# Side-chain preferences of a nanobody modelled against an Hpt domain

The target was an Hpt domain-containing protein from Oceanospirillaceae, of which the sequence used may represent one domain. Its site comprised several helices and a loop, where acidic side chains lay beside hydrophobic ones. All structures were computed, and every statement about binding rests on a prediction for the interface, with nothing measured.

Target sequence: MSTALASLKADFAATIGSVLNLDTMERLLEDTSIDFLPSLIEVFEAESAQRVENIQKNLAEKDYAALSVEAHSLKGTSATFGAEALRSLSEKIEKSAKTGDYDLVDSLVPEVPAKLEAVLDALQQFSAKLNA

Starting nanobody: EVQLVESGGRLVRTGGSLRLSCAASGFSVSSYDMGWFRQAPGKEREVVAAITADFGTTTHASFVKGRFTISRDNAKNTVYLQMNSLKPEDTAVYYCAAIDDYRVGRESGVYYWGQGTQVTVSS

Folding the sequences together gives this model.
Amino acid sequence: MSTALASLKADFAATIGSVLNLDTMERLLEDTSIDFLPSLIEVFEAESAQRVENIQKNLAEKDYAALSVEAHSLKGTSATFGAEALRSLSEKIEKSAKTGDYDLVDSLVPEVPAKLEAVLDALQQFSAKLNA
Amino acid sequence: EVQLVESGGRLVRTGGSLRLSCAASGFSVSSYDMGWFRQAPGKEREVVAAITADFGTTTHASFVKGRFTISRDNAKNTVYLQMNSLKPEDTAVYYCAAIDDYRVGRESGVYYWGQGTQVTVSS
């Protein structure tokens, strides 16, 4: 598998690698059986969709404390898959909400849906290549 | 003190059913991802099923497809594994675990392990 993974990393560097840290994905695959990794990706897909919905609702209701909790969770799950842009955005949202920089929160939250979509697309491509 | 205590493991015949329980103390089962792992003699411990803290999303290993179901009862602070259509290859010690976020399937991501309960499936 390490030779096949090395080939996948070379193939993916310009595409998936711009969204997911491939070294992080390699480590995740090594730590999780290939039989279980698709299940983790499915859990991420289902829960991140719900979490973005919650973040948007919290923003509309100006519930910045709840928003910070959701952003914290999105940061952690993004880190698991090496999704650095989404992780960094989530971290900024979390910190801004905690420190009372609500105008910054308002400007950052709208970026979340597009960044999540990029991550989900990259995970689907990664999963499809592993199973091919 | 944190404890996870599994129970319900016993000898059953092929095709039989069994429900394992995992009673938690010292923390809330709703605060962690929770999982069931198993270890057969001479094999590495492997994940069987998990349930997430945030939304209660469940997942199951492919080798138990349609046969095992994880569930959680927050009022009793207990996690369950319903095991149906048991096969001899399901014979193992089954462990309950509290897991770091999205580390389901990794031994290195486990915060707390139970002591295990033996399940033996006879022909």
């Amino acid at each position: 598998m390490s030779t096949a993974l090395a080939s996948l990393k070379a193939d993916f560097a310009a595409t998936i690698g711009s969204v997911l840290n491939l070294d992080t994905m390699e480590r995740l695959l090594e730590d999780t059986s290939i039989d279980f990794l698709p299940s983790l990706i499915e859990v991420f897909e289902a829960e991140s969709a719900q979490r973005v919905e919650n973040i948007q609702k919290n923003l509309a209701e100006k519930d910045y404390a709840a928003l910070s909790v959701e952003a914290h969770s999105l940061k952690g799950t993004s880190a698991t898959f090496g999704a650095e842009a989404l992780r960094s955005l989530s971290e900024k949202i979390e910190k801004s909400a905690k420190t009372g920089d609500y105008d910054l929160v308002d400007s950052l939250v709208p970026e979340v849906p597009a960044k999540l979509e990029a991550v989900l697309d990259a995970l689907q491509q990664f999963s499809a290549k592993l199973n091919a | 003190e944190v404890q996870l205590v599994e129970s319900g493991g016993r000898l059953v015949r092929t095709g039989g059913s069994l429900r394992l329980s995992c009673a938690a103390s010292g923390f809330s089962v709703s605060s962690y991802d929770m999982g069931w792992f198993r270890q057969a003699p001479g094999k590495e411990r492997e994940v069987v099923a998990a349930i997430t803290a945030d939304f209660g999303t469940t997942t199951h290993a492919s080798f138990v497809k349609g046969r095992f179901t994880i569930s959680r009862d927050n009022a009793k602070n207990t996690v369950y594994l319903q095991m149906n259509s048991l096969k001899p290859e399901d014979t193992a010690v089954y462990y309950c675990a509290a897991i770091d976020d999205y580390r389901v399937g990794r031994e290195s991501g486990v915060y707390y392990w139970g002591q295990g309960t033996q399940v033996t499936v006879s022909s």

Residues are numbered sequentially along each chain, without an antibody numbering scheme. Every edit was made in the nanobody, and each mutant was compared with the template, meaning the best design at that point.

## S28→T, T57→I and G105→R

In CDR2, T57 lay against target V43 and E47 and hydrogen-bonded to the latter. S28 in CDR1 had no steady contact, while G105 in CDR3 grazed target D31, T32 and F36. Introduced into the template, S28→T, T57→I and G105→R produced a predicted loss in binding. The mutant could not be placed reliably on the target, and no single edit could be blamed.

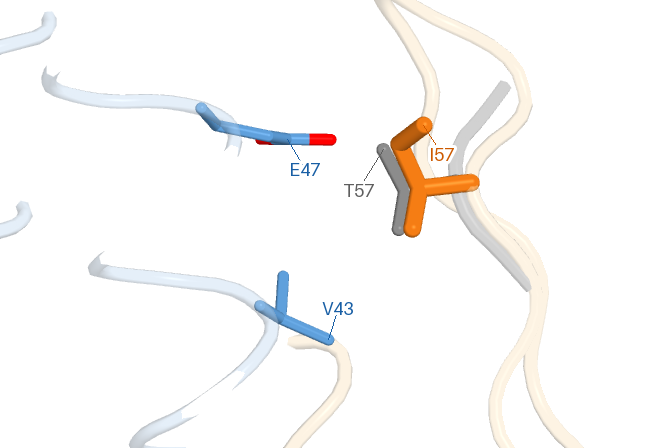
T57→I overlaid on the template's pose near target V43 and E47, with the old side chain gray, the new one orange and target residues blue. Here and below, any dashes link polar atoms that lie close in one sampled model; a bond that most other predictions lack is treated as absent in the text.

## F55→Y

F55→Y added a hydroxyl to a CDR2 ring that rested on target E47, Q50 and R51. The prediction: essentially no change in binding. Tyrosine kept those contacts and added hydrogen bonds to target N54 and E70, which may only have repaid the cost of displacing water. F55 was retained.

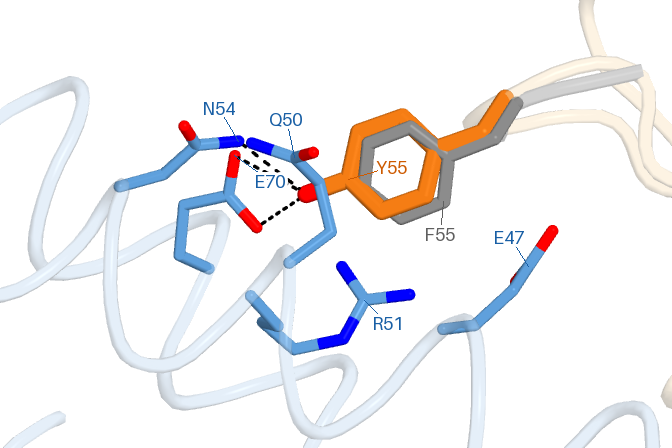
F55→Y with target E47, Q50, R51, N54 and E70.

## G56→V

G56→V placed a branched side chain at a CDR2 position that only brushed target E47. The mutant was classified as affinity-reducing in the prediction. No dependable pose emerged, although the loop may need a backbone conformation that glycine adopts more easily than valine.

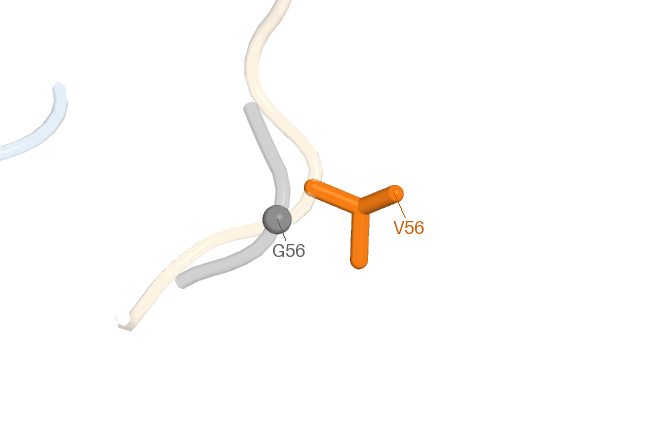
G56→V, with no target residue close enough to be drawn.

## A53→S, T57→I and R106→K

A53 in CDR2 had no stable target partner, T57 contacted target V43 and E47, and R106 in CDR3 formed a salt bridge with target D31. With A53→S, T57→I and R106→K in place, the binder was predicted to underperform the template. Its position was uncertain, so contacts could not explain the loss. T57→I was shared with the first mutant, but neither tested it alone.

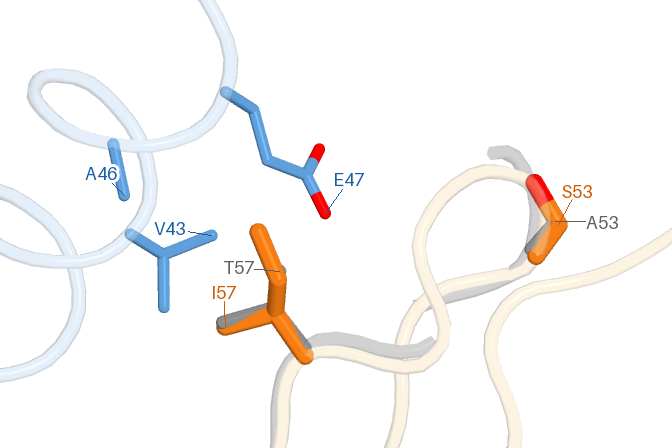
T57→I and A53→S overlaid on the template's pose near target V43, A46 and E47.

## Y102→R

Y102 in CDR3 sat against target V43, F44, T77 and F81. Upon Y102→R, the complex was predicted to form more readily. Arginine lay along target S73, G76 and T77, with a hydrogen bond to S73 and a backbone hydrogen bond to T80. Elsewhere, binder R106 reached target L28 and binder S108 hydrogen-bonded to target D31, while binder V104 left target F36. The gain may therefore have reflected a broader resettling of CDR3. This mutant became the template.

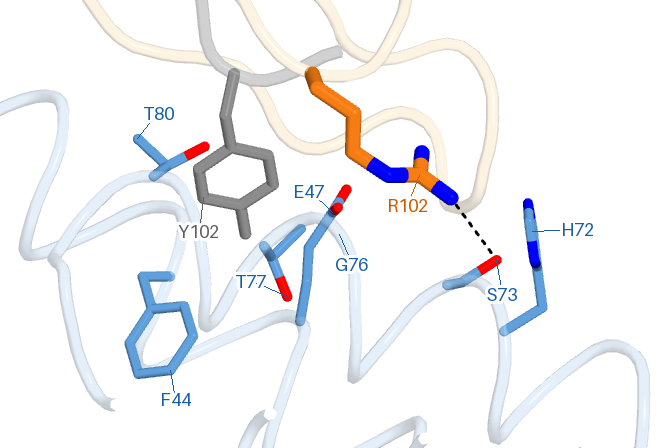
Y102→R with target F44, E47, S73, G76, T77 and T80.

## T57→V

T57→V replaced with a methyl the hydroxyl that bonded to target E47, at a position also touching target V43. In short, binding was predicted to be about unchanged. Valine contacted target V43, A46 and E47, while binder R102 lost target S73 and T77. Added nonpolar contact plausibly offset these losses and the missing hydroxyl. The template kept T57.

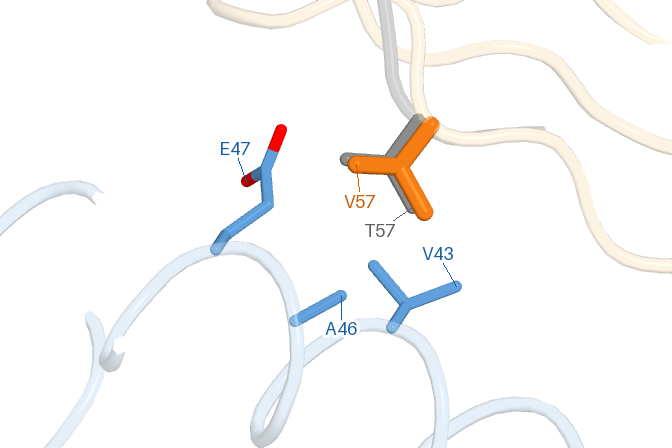
T57→V with target V43, A46 and E47.

## F55→R

F55→R exchanged the ring lying on target E47, Q50 and R51 for a flexible cation. Introduced into the template, it produced a large loss in predicted binding. No reliable pose was obtained; likely causes were the missing aromatic surface and repulsion from target R51.

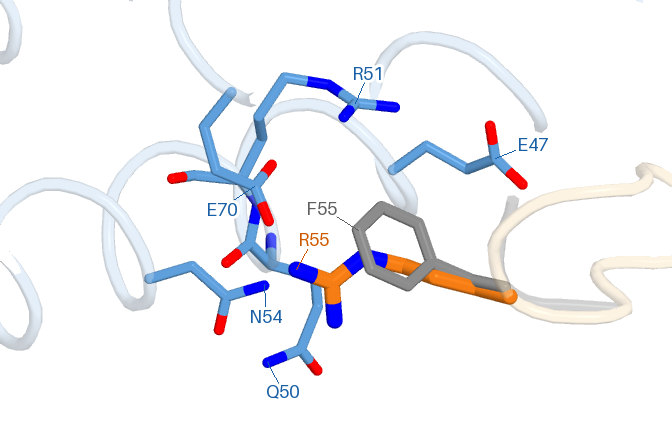
F55→R overlaid on the template's pose near target E47, Q50 and R51.

## S108→G

S108→G removed the CDR3 hydroxyl that hydrogen-bonded to target D31. The computed result: a worse binder. Glycine made no steady contact, binder T59 lost a hydrogen bond to target S39, and binder R102 parted from target S73. Losing an anchor while adding flexibility may have loosened the wider interface.

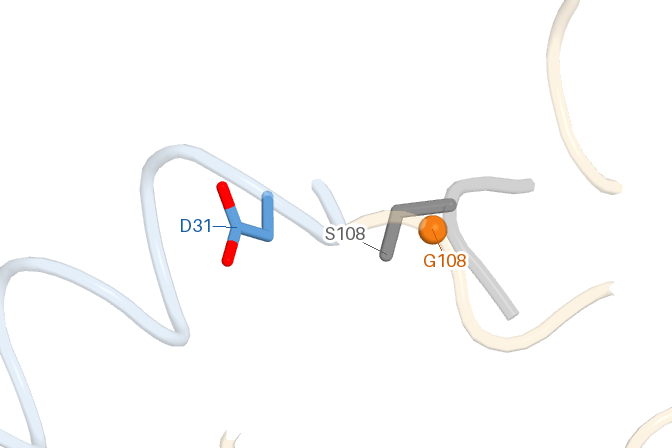
S108→G with target D31.

## R102→N

R102→N shortened and neutralized the residue that engaged target S73, G76, T77 and T80. The prediction classified this mutant as strongly affinity-reducing. Its pose was unresolved, but asparagine probably lacked the reach that both arginine and tyrosine had provided.

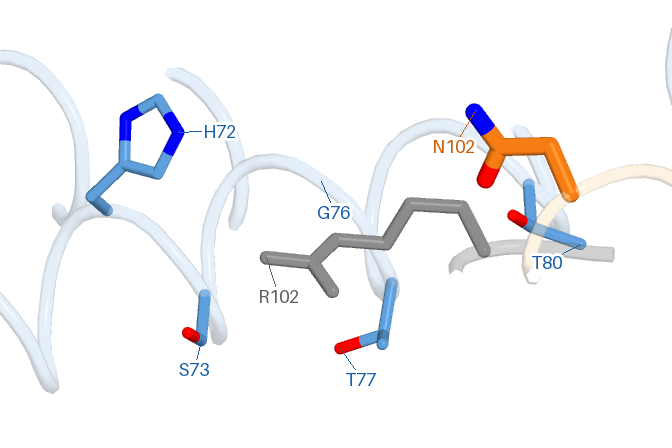
R102→N overlaid on the template's pose near target S73, G76, T77 and T80.

## T52→I, F55→R and R102→Y

T52 in CDR2 hydrogen-bonded to target E47, F55 covered target E47, Q50 and R51, and R102 ran along the helix bearing target T77. With T52→I, F55→R and R102→Y in place, the binder was expected to fall far short of the template. It could not be positioned with confidence. F55→R had been very damaging alone and might have sufficed, leaving the other edits' effects unknown.

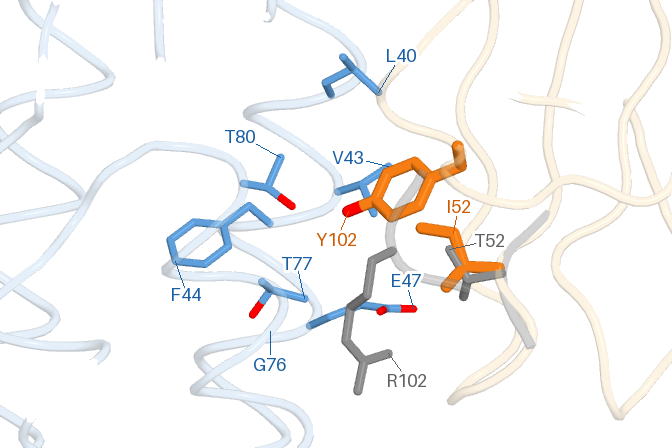
R102→Y and T52→I overlaid on the template's pose near target V43, F44, E47 and T77.

## T59→P, R102→Q and S108→G

T59 in CDR2 touched target F36, S39 and V43 and hydrogen-bonded to S39, while R102 and S108 bonded to target S73 and D31, respectively. Upon T59→P, R102→Q and S108→G, the complex was predicted to form far less readily. No trustworthy pose resulted. S108→G had already been unfavorable alone; proline may also have distorted the backbone, and glutamine shortened the reach of CDR3, but these effects were not separated.

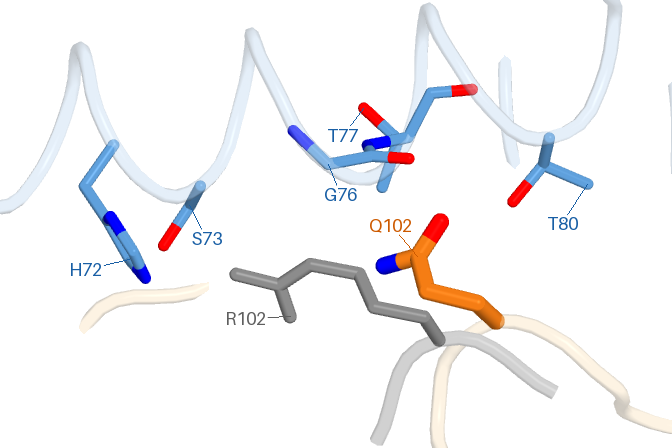
R102→Q overlaid on the template's pose near target S73, G76, T77 and T80.

## D101→I

D101→I substituted a hydrophobic side chain for a CDR3 acid with no steady target contact. In brief, the prediction was for better binding. Isoleucine only skimmed target F36, L40 and V43. Binder V104 regained target F36 as framework A61 lost it, and binder R102 settled against target T80 while leaving S73. With so little direct contact, the benefit may have come from removing a charge beside a hydrophobic patch on an acidic surface. The mutant, carrying I101 and R102, became the template.

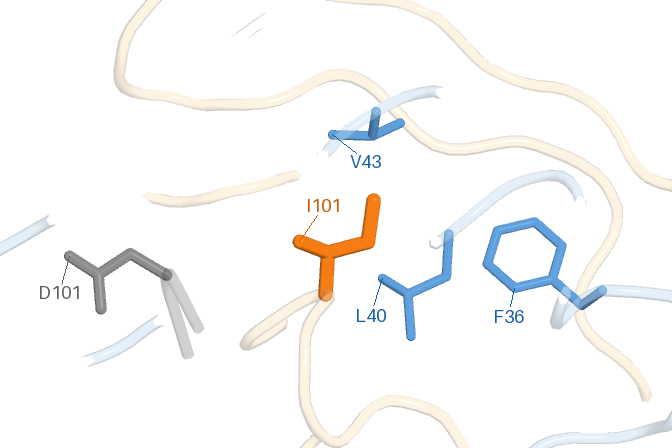
D101→I, with the earlier binder overlaid on the new pose, near target F36, L40 and V43.

## T52→Y

T52→Y enlarged a residue that touched and hydrogen-bonded to target E47. Introduced into the template, the edit produced a large predicted loss in binding. Tyrosine lay against target V43 and E47 without the hydrogen bond, suggesting that its bulk crowded the carboxylate while offering it no polar partner.

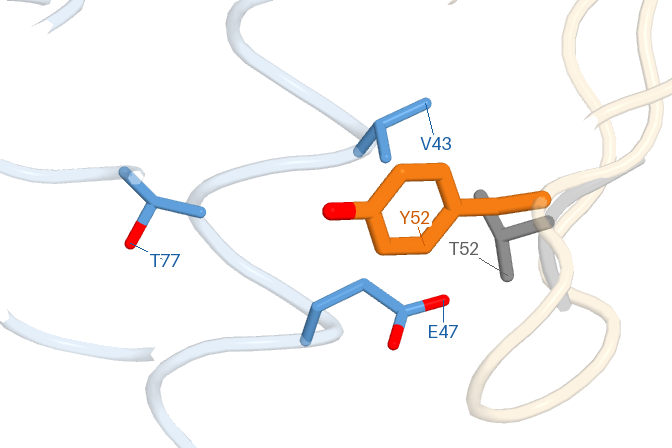
T52→Y with target V43, E47 and T77.

## R106→Y

R106→Y replaced an arginine that, in this template, simply rested against target D31. The modelled outcome: no appreciable change in binding. Tyrosine spread over target E30, D31 and T32 and hydrogen-bonded to the E30 backbone, perhaps compensating for the lost positive charge. R106 was kept.

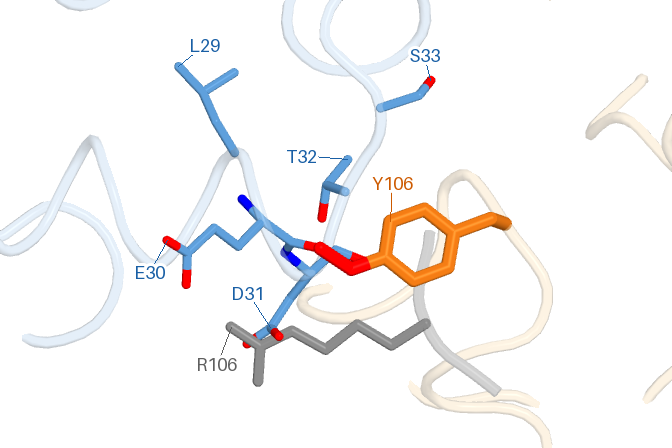
R106→Y, with the earlier binder overlaid on the new pose, near target E30, D31 and T32.

## T52→G

T52→G deleted the side chain that bonded to target E47. The mutant's computed classification was affinity-reducing. Glycine scarcely reached target E47, and relief of the like-charge approach between that residue and binder D54 was apparently insufficient compensation. Together with the tyrosine result, this suggested that a small side chain fitted best.

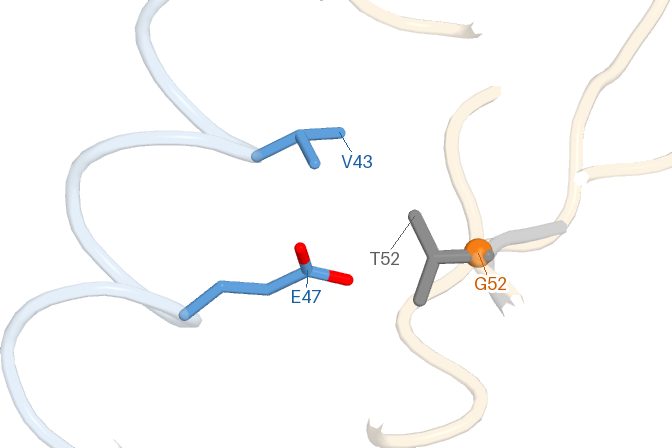
T52→G with target V43 and E47.

## F55→V

F55→V put a smaller hydrophobic residue in place of the ring spanning target E47, Q50 and R51. With it, the binder was predicted to underperform the template. Valine reached only target E47, although binder I101 gained contact with target F36. Since tyrosine had been tolerated and arginine had not, the position seemed to need a broad aromatic face.

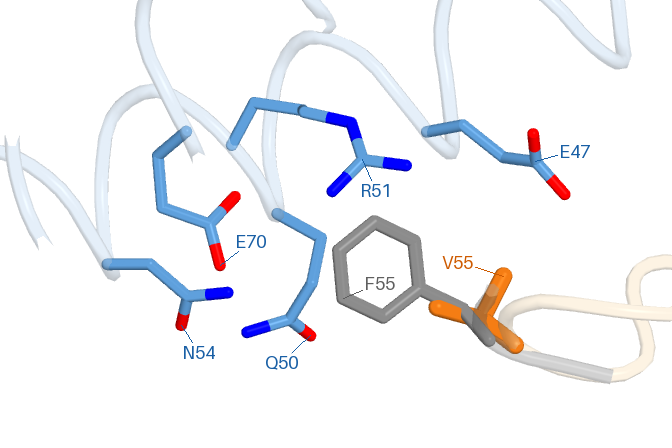
F55→V with target E47, Q50, R51, N54 and E70.

## T57→I, R102→Y and R106→K

T57 touched target V43 and hydrogen-bonded to target E47, R102 lay on target T77 and T80, and R106 rested on target D31. Upon T57→I, R102→Y and R106→K, the complex was predicted to form more readily, and all three edits were kept.

Isoleucine covered target V43, A46 and E47, and lysine formed a salt bridge with target D31. Tyrosine nestled among target L40, F44, E47, T77, T80 and F81 and hydrogen-bonded to E47, which binder T52 no longer touched. No edit could be credited individually. T57→I and R106→K had earlier fared worse alongside A53→S, with Y102 also present but aspartate at position 101. The neighboring I101 may have helped seat the ring, although the absence of A53→S could also have mattered.

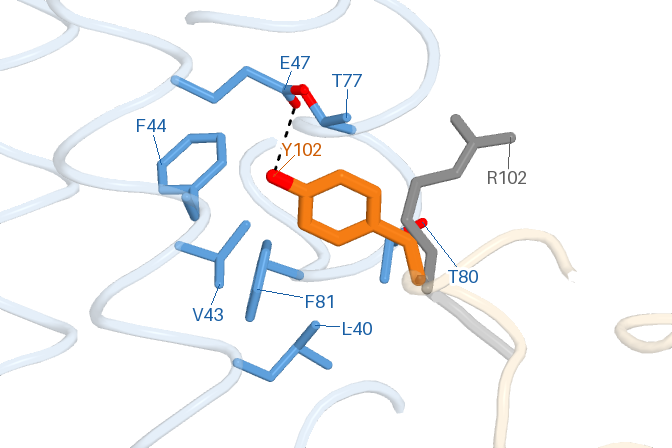
R102→Y with target L40, V43, F44, E47, T77, T80 and F81.

## The resulting design and the target's preferences

This last mutant was the best overall, with predicted binding far better than that of the starting nanobody. Its net edits were T57→I, D101→I and R106→K, position 102 having returned to tyrosine.

Final nanobody: EVQLVESGGRLVRTGGSLRLSCAASGFSVSSYDMGWFRQAPGKEREVVAAITADFGITTHASFVKGRFTISRDNAKNTVYLQMNSLKPEDTAVYYCAAIDIYRVGKESGVYYWGQGTQVTVSS

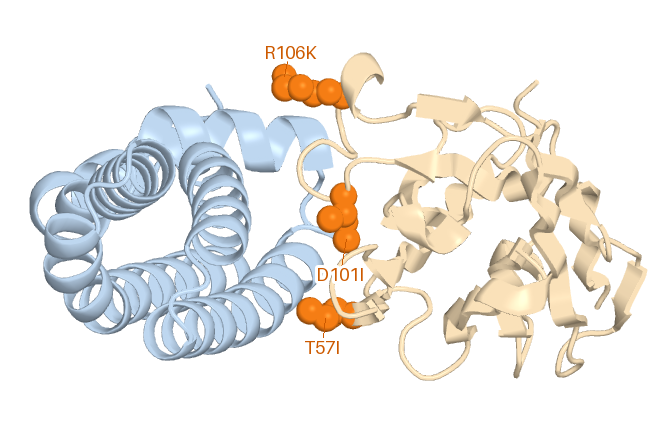
The final complex, with the target pale blue, the binder pale orange and side chains differing from the start as orange spheres.

The predictions favored nonpolar coverage of target F36, L40, V43, F44 and F81, supplied in CDR3 by I101, Y102 and V104. Binder position 101 did better with isoleucine than with an acid, and position 102 appeared to need a long or large side chain. Arginine was preferred there beside D101, whereas tyrosine belonged to the best combination with I101.

In CDR2, the predictions favored an aromatic ring at 55, glycine at 56 and threonine at 52, while 57 accepted valine and, in the final combination, isoleucine. Around this core, binder T59 hydrogen-bonded to the backbone of target S39, and binder D54, K65 and K106 formed salt bridges with target R51, E42 and D31, respectively. The first two bridges were never tested by an edit, and position 106 also tolerated tyrosine.

The changes to avoid, on these predictions, were arginine or valine at binder position 55, valine at 56, a bulky or absent side chain at 52, a short amide at 102 and glycine at 108. Extra hydrogen bonds alone did not ensure better predicted binding, and edits that failed in one combination could still belong to a better one.